The target was putative septation protein SpoVG.

Target sequence: MVEITEVRIYKMENSGNLKAYATVTLDESYAVHGLKVLEGEKGLWVSMPATKSKKTGEFKDVFHPISPEAREGLVAAVLLKYGDDGVGEAS

Starting binder sequence: SNKERARVERDIEIGEEIVIAAFALLDRAERAIKNGDKRAMRRAARRLRRLERMLKRLIAAKSKDQKVQALRRFAKKILRETRRKLRAAQ

The predicted pose of the binder on its target:
């Protein structure tokens, strides 16, 4: 099972439902950029990195979990870090 | 109008592309600095200049859309941080 060894959060201001961009590091070895933290009707959720087809205008994921367990682990790691970064910042 | 909406959507796409690339570049620059990899640092500086040019073009579009403006500010912040780190490591 791939381990999520780091999550980095960049929070946006005044951006509507888009709350943050995230990067995850897998097994201390692979960095995946372009995850987003979004606010929806049922609360916060995580969007996978995607590209937009110039031909159809549809978004297609370039990286995504393929099992429920992998998805739950990835989403939980990102949302946990998002919540932690909102706590007291020391200068 | 449909033309204005299409223009805003295009600017959002460009802004998101710049932000994602800027975030990836900051990560690569930090790793290059930590490893003392001078060649990687020079490559990062070159790519930084390219992203700064792309951001200037997006700013020149003078969009009033709040999301475009937020993306411009965010990209600018990330690119300034990257430049600061690369300069400090010279």
């Amino acid at each position: 099972m791939v381990e999520i060894t780091e999550v980095r959060i960049y929070k946006m201001e005044n951006s509507g439902n888009l709350k943050a961009y995230a990067t995850v590091t897998l097994d201390e070895s692979y960095a995946v950029h372009g995850l987003k933290v979004l606010e929806g009707e049922k609360g916060l959720w995580v969007s996978m990195p995607a590209t937009k087809s110039k031909k159809t205008g549809e978004f297609k994921d370039v990286f995504h979990p393929i099992s429920p367990e992998a998805r739950e682990g990835l989403v939980a790691a990102v949302l946990l870090k998002y919540g932690d970064d909102g706590v007291g910042e020391a200068s | 109008s449909n033309k204005e909406r299409a223009r805003v959507e295009r600017d959002i796409e460009i802004g998101e592309e710049i932000v994602i690339a800027a975030f990836a570049l900051l990560d690569r620059a930090e790793r290059a600095i930590k490893n003392g990899d001078k060649r990687a640092m020079r490559r990062a500086a070159r790519r930084l200049r390219r992203l700064e040019r792309m951001l200037k073009r997006l700013i020149a579009a003078k969009s009033k859309d709040q999301k475009v403006q937020a993306l411009r500010r965010f990209a600018k912040k990330i690119l300034r941080e990257t430049r600061r780190k690369l300069r400090a490591a010279q």

Every structure and every effect on binding described here was predicted by computation, not measured.

## Mutant 1: A24S

Binder A24, in helix 1, rested against target H33 and was changed to serine. The modelled interaction was essentially unchanged, and the starting design remained the incumbent. Serine kept the H33 contact, while binder F23 lost its packing against target R8, A22 and T23 at no evident cost.

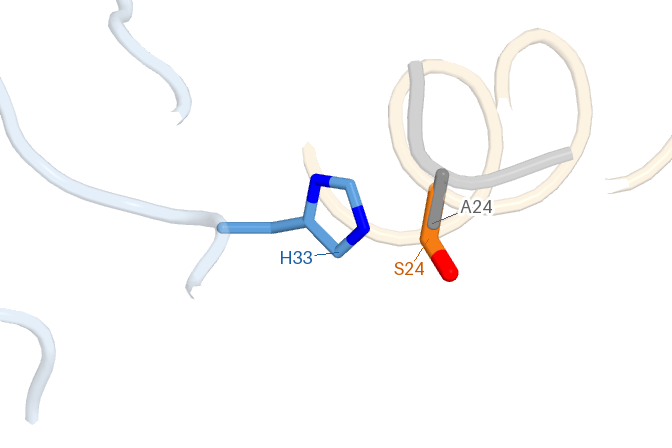
A24S beside target H33, with the old side chain in gray, the new one in orange and the target in blue. Only one of the repeated predictions is pictured each time, with dashes for its possible hydrogen bonds; the text goes by what most predictions agree on, which may be fewer bonds.

## Mutant 2: K67R and L71F

In binder helix 3, K67 grazed target L18 and L71 lay against target M12. The double substitution scored level with the incumbent and was set aside. R67 made no lasting contact, F71 reached both M12 and L18, and binder E16 gained a hydrogen bond to target Y21. The added contacts brought no net benefit.

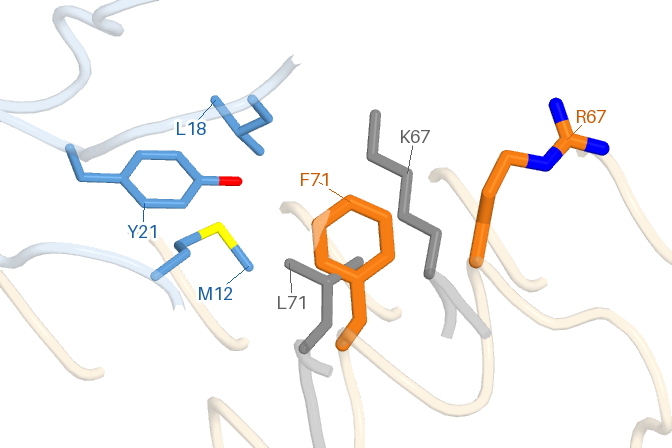
L71F and K67R with target M12, L18 and Y21.

## Mutant 3: L71P

Proline replaced binder L71, the helix 3 leucine touching target M12. This mutant was inferior by the score, and it could not be placed reliably on the target. Proline lacks the backbone NH that a helix uses for hydrogen bonding, so it probably distorted helix 3.

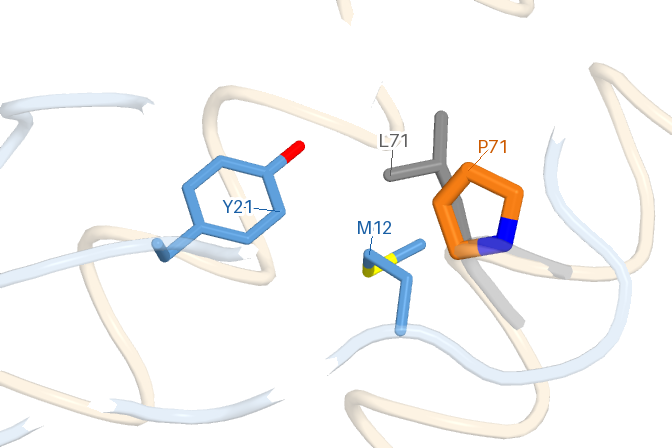
L71P near target M12 and Y21.

## Mutant 4: D27N and F74K

Binder D27, in helix 1, formed a salt bridge with target R8 and touched H33, while binder F74, in helix 3, covered target Y10, K11, M12 and Y21. With both replaced, the modelled interaction got weaker, and no dependable binding arrangement emerged. Burying a lysine charge against a largely nonpolar patch was a plausible cause, though the loss of the aspartate's charge may also have contributed.

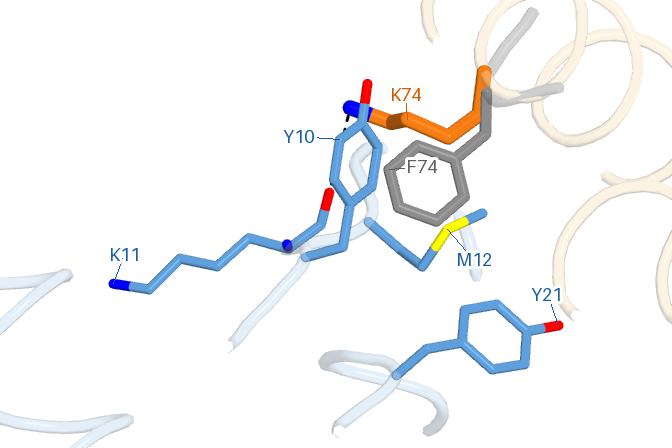
F74K with target Y10, K11, M12 and Y21.

## Mutant 5: R31L

Binder R31, in helix 1, only brushed target E6 and T25. Leucine there made no appreciable difference to the score and was not kept. It had no stable partner on the target, and binder F23 again lost contact with target R8, A22 and T23. Position 31 seemed too peripheral to matter much.

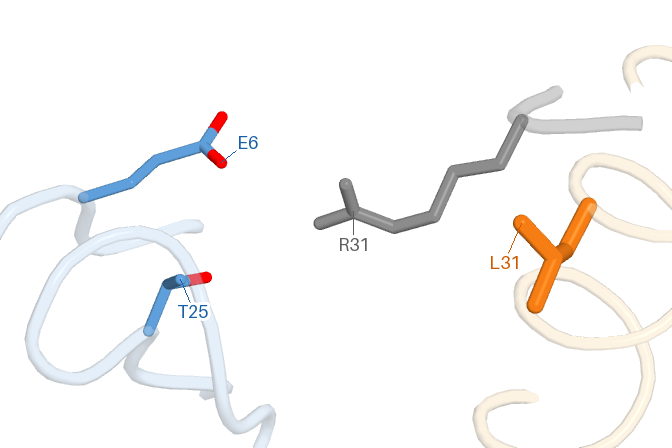
R31L near target E6 and T25.

## Mutant 6: L26Q and L71F

Two binder leucines were replaced: L26 in helix 1, which leaned on target Y10, and L71, which met target M12. The modelled interaction held steady, so the incumbent stayed. Q26 only skimmed target R8 and Y10. As in mutant 2, F71 spanned target M12 and L18, and binder E16 hydrogen-bonded to target Y21. The substitutions may each have been neutral, or may have offset one another.

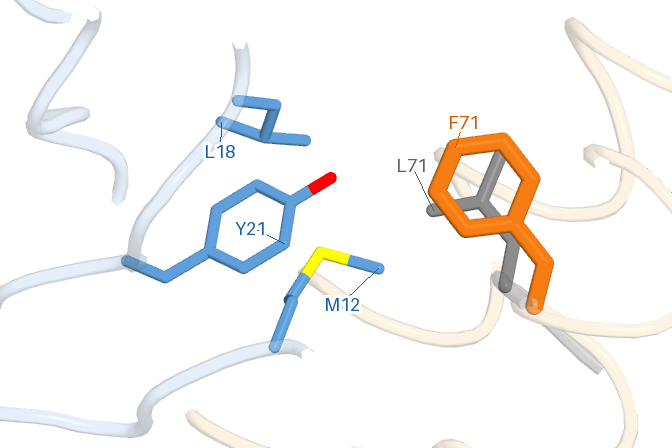
L71F with target M12, L18 and Y21.

## Mutant 7: E16D and F74M

Binder E16, in helix 1, made a salt bridge with target K36, and the ring of binder F74 lay across target Y10, K11, M12 and Y21. With aspartate and methionine in their places, the modelled interaction got far stronger, and this mutant became the incumbent.

D16 kept the salt bridge, and it both packed against and hydrogen-bonded to target Y21. M74 sat on target Y10 and M12. Elsewhere, binder Q66 met target N14, binder L71 reached target Y21, and binder R73 hydrogen-bonded to the backbone of target E13, while binder D27 lost its salt bridge to target R8. A shorter acid and a flexible nonpolar chain may have let the helices settle better, but neither substitution could be credited alone.

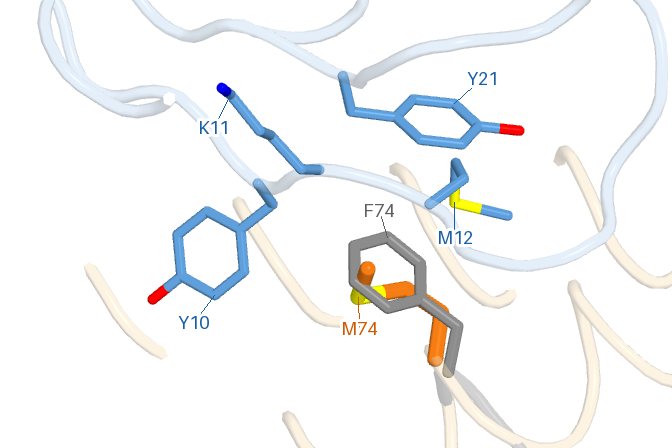
F74M with target Y10, K11, M12 and Y21.

## Mutant 8: K67L and I78V

In the incumbent's helix 3, K67 made glancing contact with target S15, N17 and L18, and I78 had no persistent partner. The mutant proved superior by the score, and both substitutions were carried forward. L67 packed against target L18, binder Q66 added a contact with target S15, and V78 stayed unengaged. Nonpolar contact between the two leucines was the likelier source of the gain, although K67L was not tested alone.

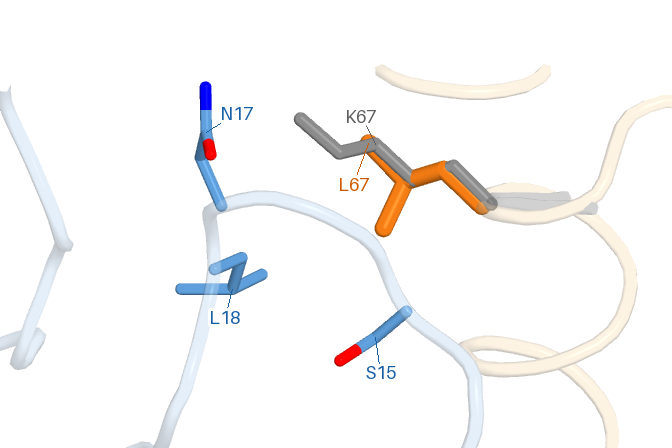
K67L beside target S15, N17 and L18.

## Mutant 9: D16Y

Tyrosine took the place of binder D16, which hydrogen-bonded to target Y21 and paired with the charge of target K36. The modelled interaction became much weaker, and D16 was retained. Y16 merely packed on K36, while binder I20 parted from target Y21 and binder L71 from target M12. Losses on both helices suggested that the bulky ring disturbed the overall fit.

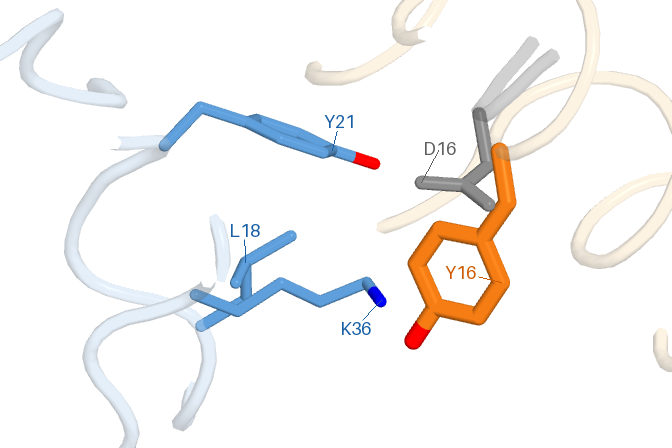
D16Y with target L18, Y21 and K36.

## Mutant 10: F23I

Binder F23, in helix 1, lay against target Y10 and Y21. Changing it to isoleucine strengthened the modelled interaction and gave a new incumbent. I23 touched the same tyrosines, and binder M74 gained contact with target K11. A smaller aliphatic side chain probably fitted against these strand residues more comfortably than another ring.

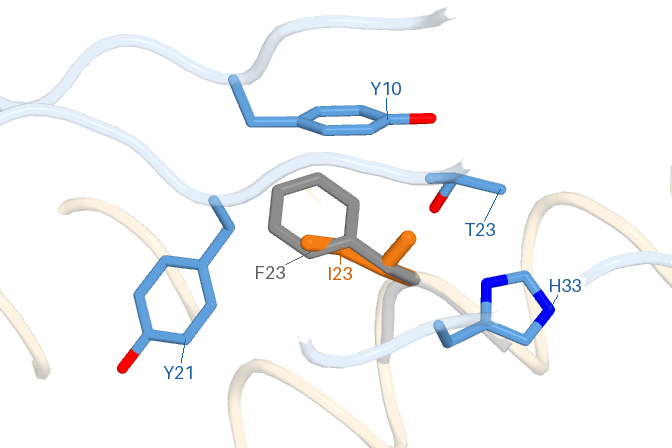
F23I with target Y10, Y21, T23 and H33.

## Mutant 11: K3P and M74L

Binder K3, at the start of helix 1, had no stable target contact, whereas binder M74 touched target Y10, K11 and M12. By the score this pair tied with the incumbent, which stood. P3 stayed out of the interface, and L74 kept target Y10 while trading K11 and M12 for Y21. Leucine appeared to be an adequate nonpolar alternative, and a proline so near the terminus presumably had little helix to disrupt.

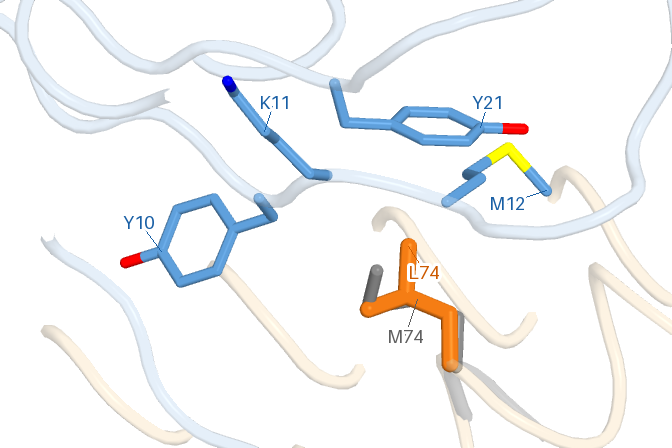
M74L with target Y10, K11, M12 and Y21.

## Mutant 12: D16G and M74L

Glycine replaced binder D16, the polar partner of target Y21 and K36, and leucine again replaced binder M74 over target Y10, K11 and M12. The modelled interaction was about as strong as before, and neither substitution was adopted. G16 scarcely reached Y21, and L74 lay on Y10 and Y21. The aspartate's hydrogen bond and salt bridge thus seemed dispensable here, pointing to bulk as the problem with D16Y.

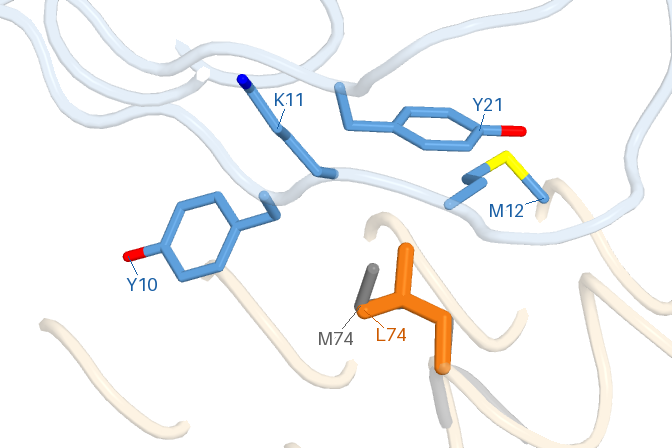
M74L beside target Y10, K11, M12 and Y21.

## Mutant 13: I20W and L67F

Binder I20, in helix 1, sat against target Y21 and G34, and binder L67 against target L18. Aromatic rings at both positions gave a mutant that was inferior by the score. W20 hydrogen-bonded to the backbone of target H33 and touched H33, G34, P49, A50 and V62, while F67 met target S15 and L18. However, binder Q66 lost its hydrogen bond to the backbone of target N14 and its packing on N14 and S15. Either ring may have made its contacts at the expense of the fit along this loop.

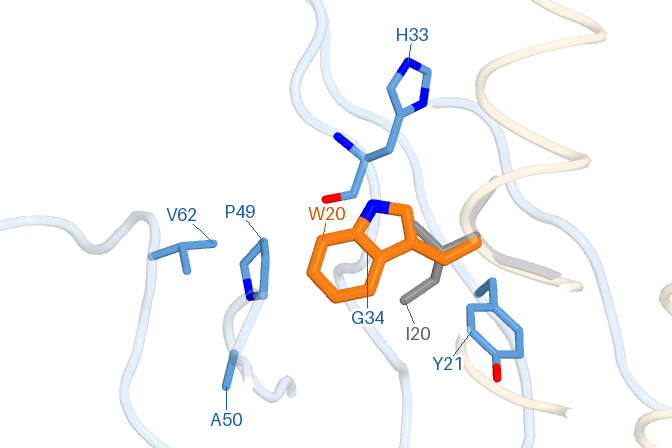
I20W with target Y21, H33, G34, P49, A50 and V62.

## Mutant 14: E13Q and I23L

In binder helix 1, E13 packed against target K52 and formed a salt bridge with it, and I23 contacted target Y10 and Y21. The score hardly moved, leaving the incumbent in place. Q13 kept the packing without the salt bridge, and L23 touched both tyrosines. The charge pair apparently contributed little, and either aliphatic isomer seemed to suit position 23.

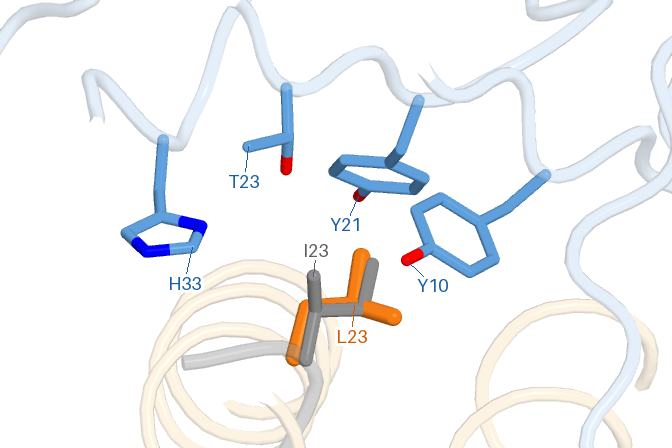
I23L with target Y10, Y21, T23 and H33.

## Mutant 15: I20W and I23K

Two binder isoleucines were replaced: I20, on target Y21 and G34, and I23, on target Y10 and Y21. The modelled interaction weakened sharply, and the complex was too uncertain for contacts to be assigned. Tryptophan may have crowded the interface while lysine put a charge in a nonpolar site, but their effects could not be separated.

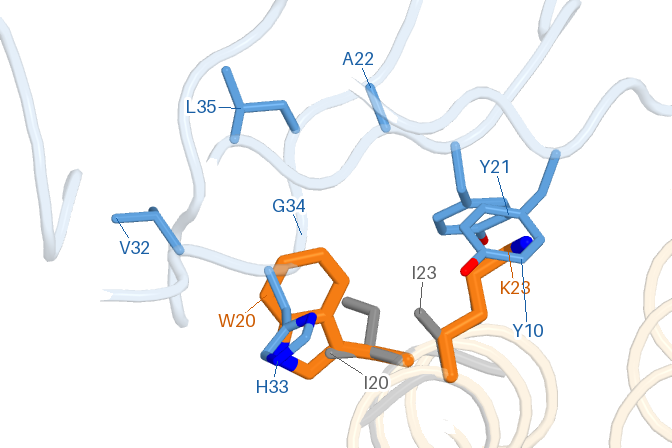
I20W and I23K laid onto the earlier design's pose, with target residues including Y10, Y21, H33 and G34.

## Mutant 16: A24Q

Glutamine was substituted for binder A24, next to target H33. The mutant was neither superior nor inferior by the score, and alanine stayed. Q24 touched H33 as alanine and serine had, suggesting that this position tolerated some length and polarity without profiting from them.

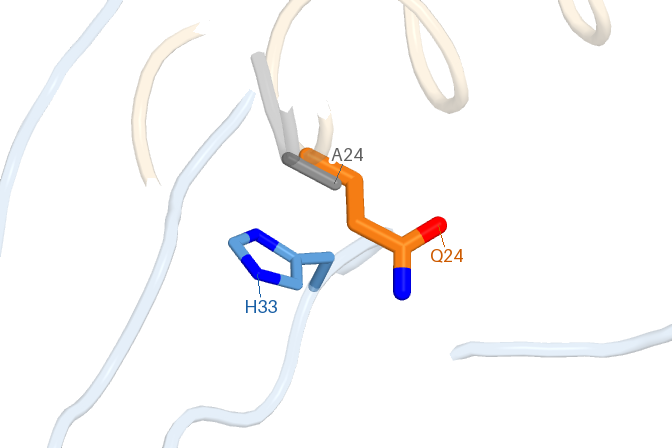
A24Q beside target H33.

## Mutant 17: D16W and I20H

Binder D16 engaged target Y21 and K36, and one helical turn away I20 lay on target Y21 and G34. The double mutant was far inferior by the score. W16 packed against target L18, Y21 and K36, and H20 touched and hydrogen-bonded to Y21. Meanwhile, binder V19, A24 and L67 lost their respective contacts with target Y21, H33 and L18. A large ring at position 16 probably displaced the binder again, though histidine may have shared the blame.

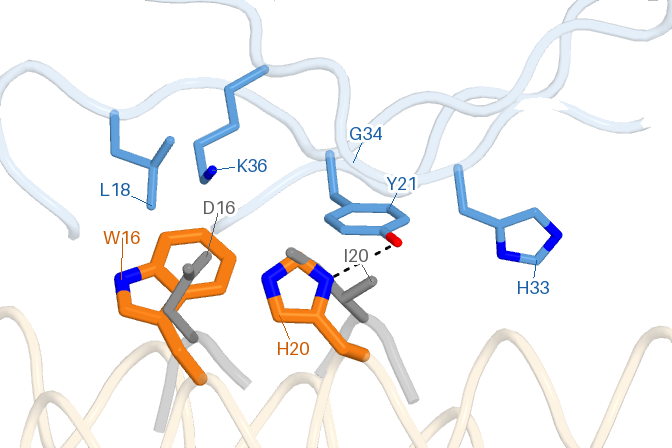
D16W and I20H with target L18, Y21, H33, G34 and K36.

## The final design and what the predictions favored

Mutant 10 was the best design overall. It carried E16D, F23I, K67L, F74M and I78V, and its modelled interaction was far stronger than that of the starting design, with a confidently predicted interface.

Final binder sequence: SNKERARVERDIEIGDEIVIAAIALLDRAERAIKNGDKRAMRRAARRLRRLERMLKRLIAAKSKDQLVQALRRMAKKVLRETRRKLRAAQ

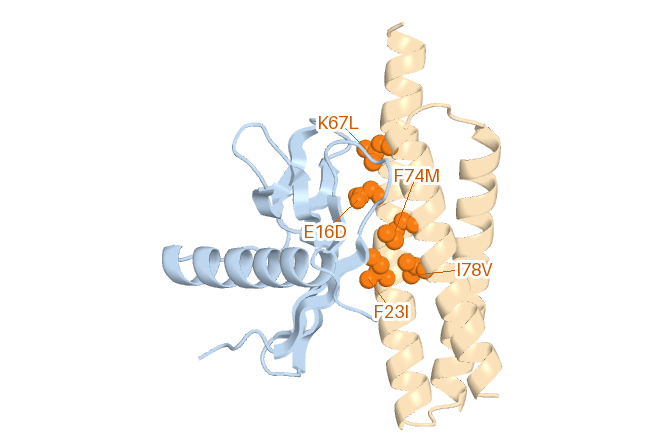
The whole final complex, with the target in pale blue, the binder in pale orange and the side chains that differ from the start as orange spheres.

The predictions favored medium-sized nonpolar side chains over target Y10, M12 and Y21, supplied by binder V19, I20, I23, L71 and M74. Isoleucine outdid phenylalanine at position 23, and leucine appeared acceptable at 23 and 74. Along the target loop, binder L67 covered target L18, while binder Q66 and R73 hydrogen-bonded to the backbones of target N14 and E13, respectively.

Around this core, binder E13, D16 and E30 paired with target K52, K36 and R8, although the first two salt bridges could each be lost in double mutants with little predicted cost. Small size seemed to matter more than charge at binder position 16, and positions 24 and 31 tolerated the substitutions tried.

The predictions disfavored a large ring at binder position 16 and proline at 71. On the less direct evidence of double mutants, they also argued against rings at 20 and lysine at 23 or 74. Overall, they favored a compact nonpolar face on intact helices over bulkier side chains that made new contacts while disrupting existing ones.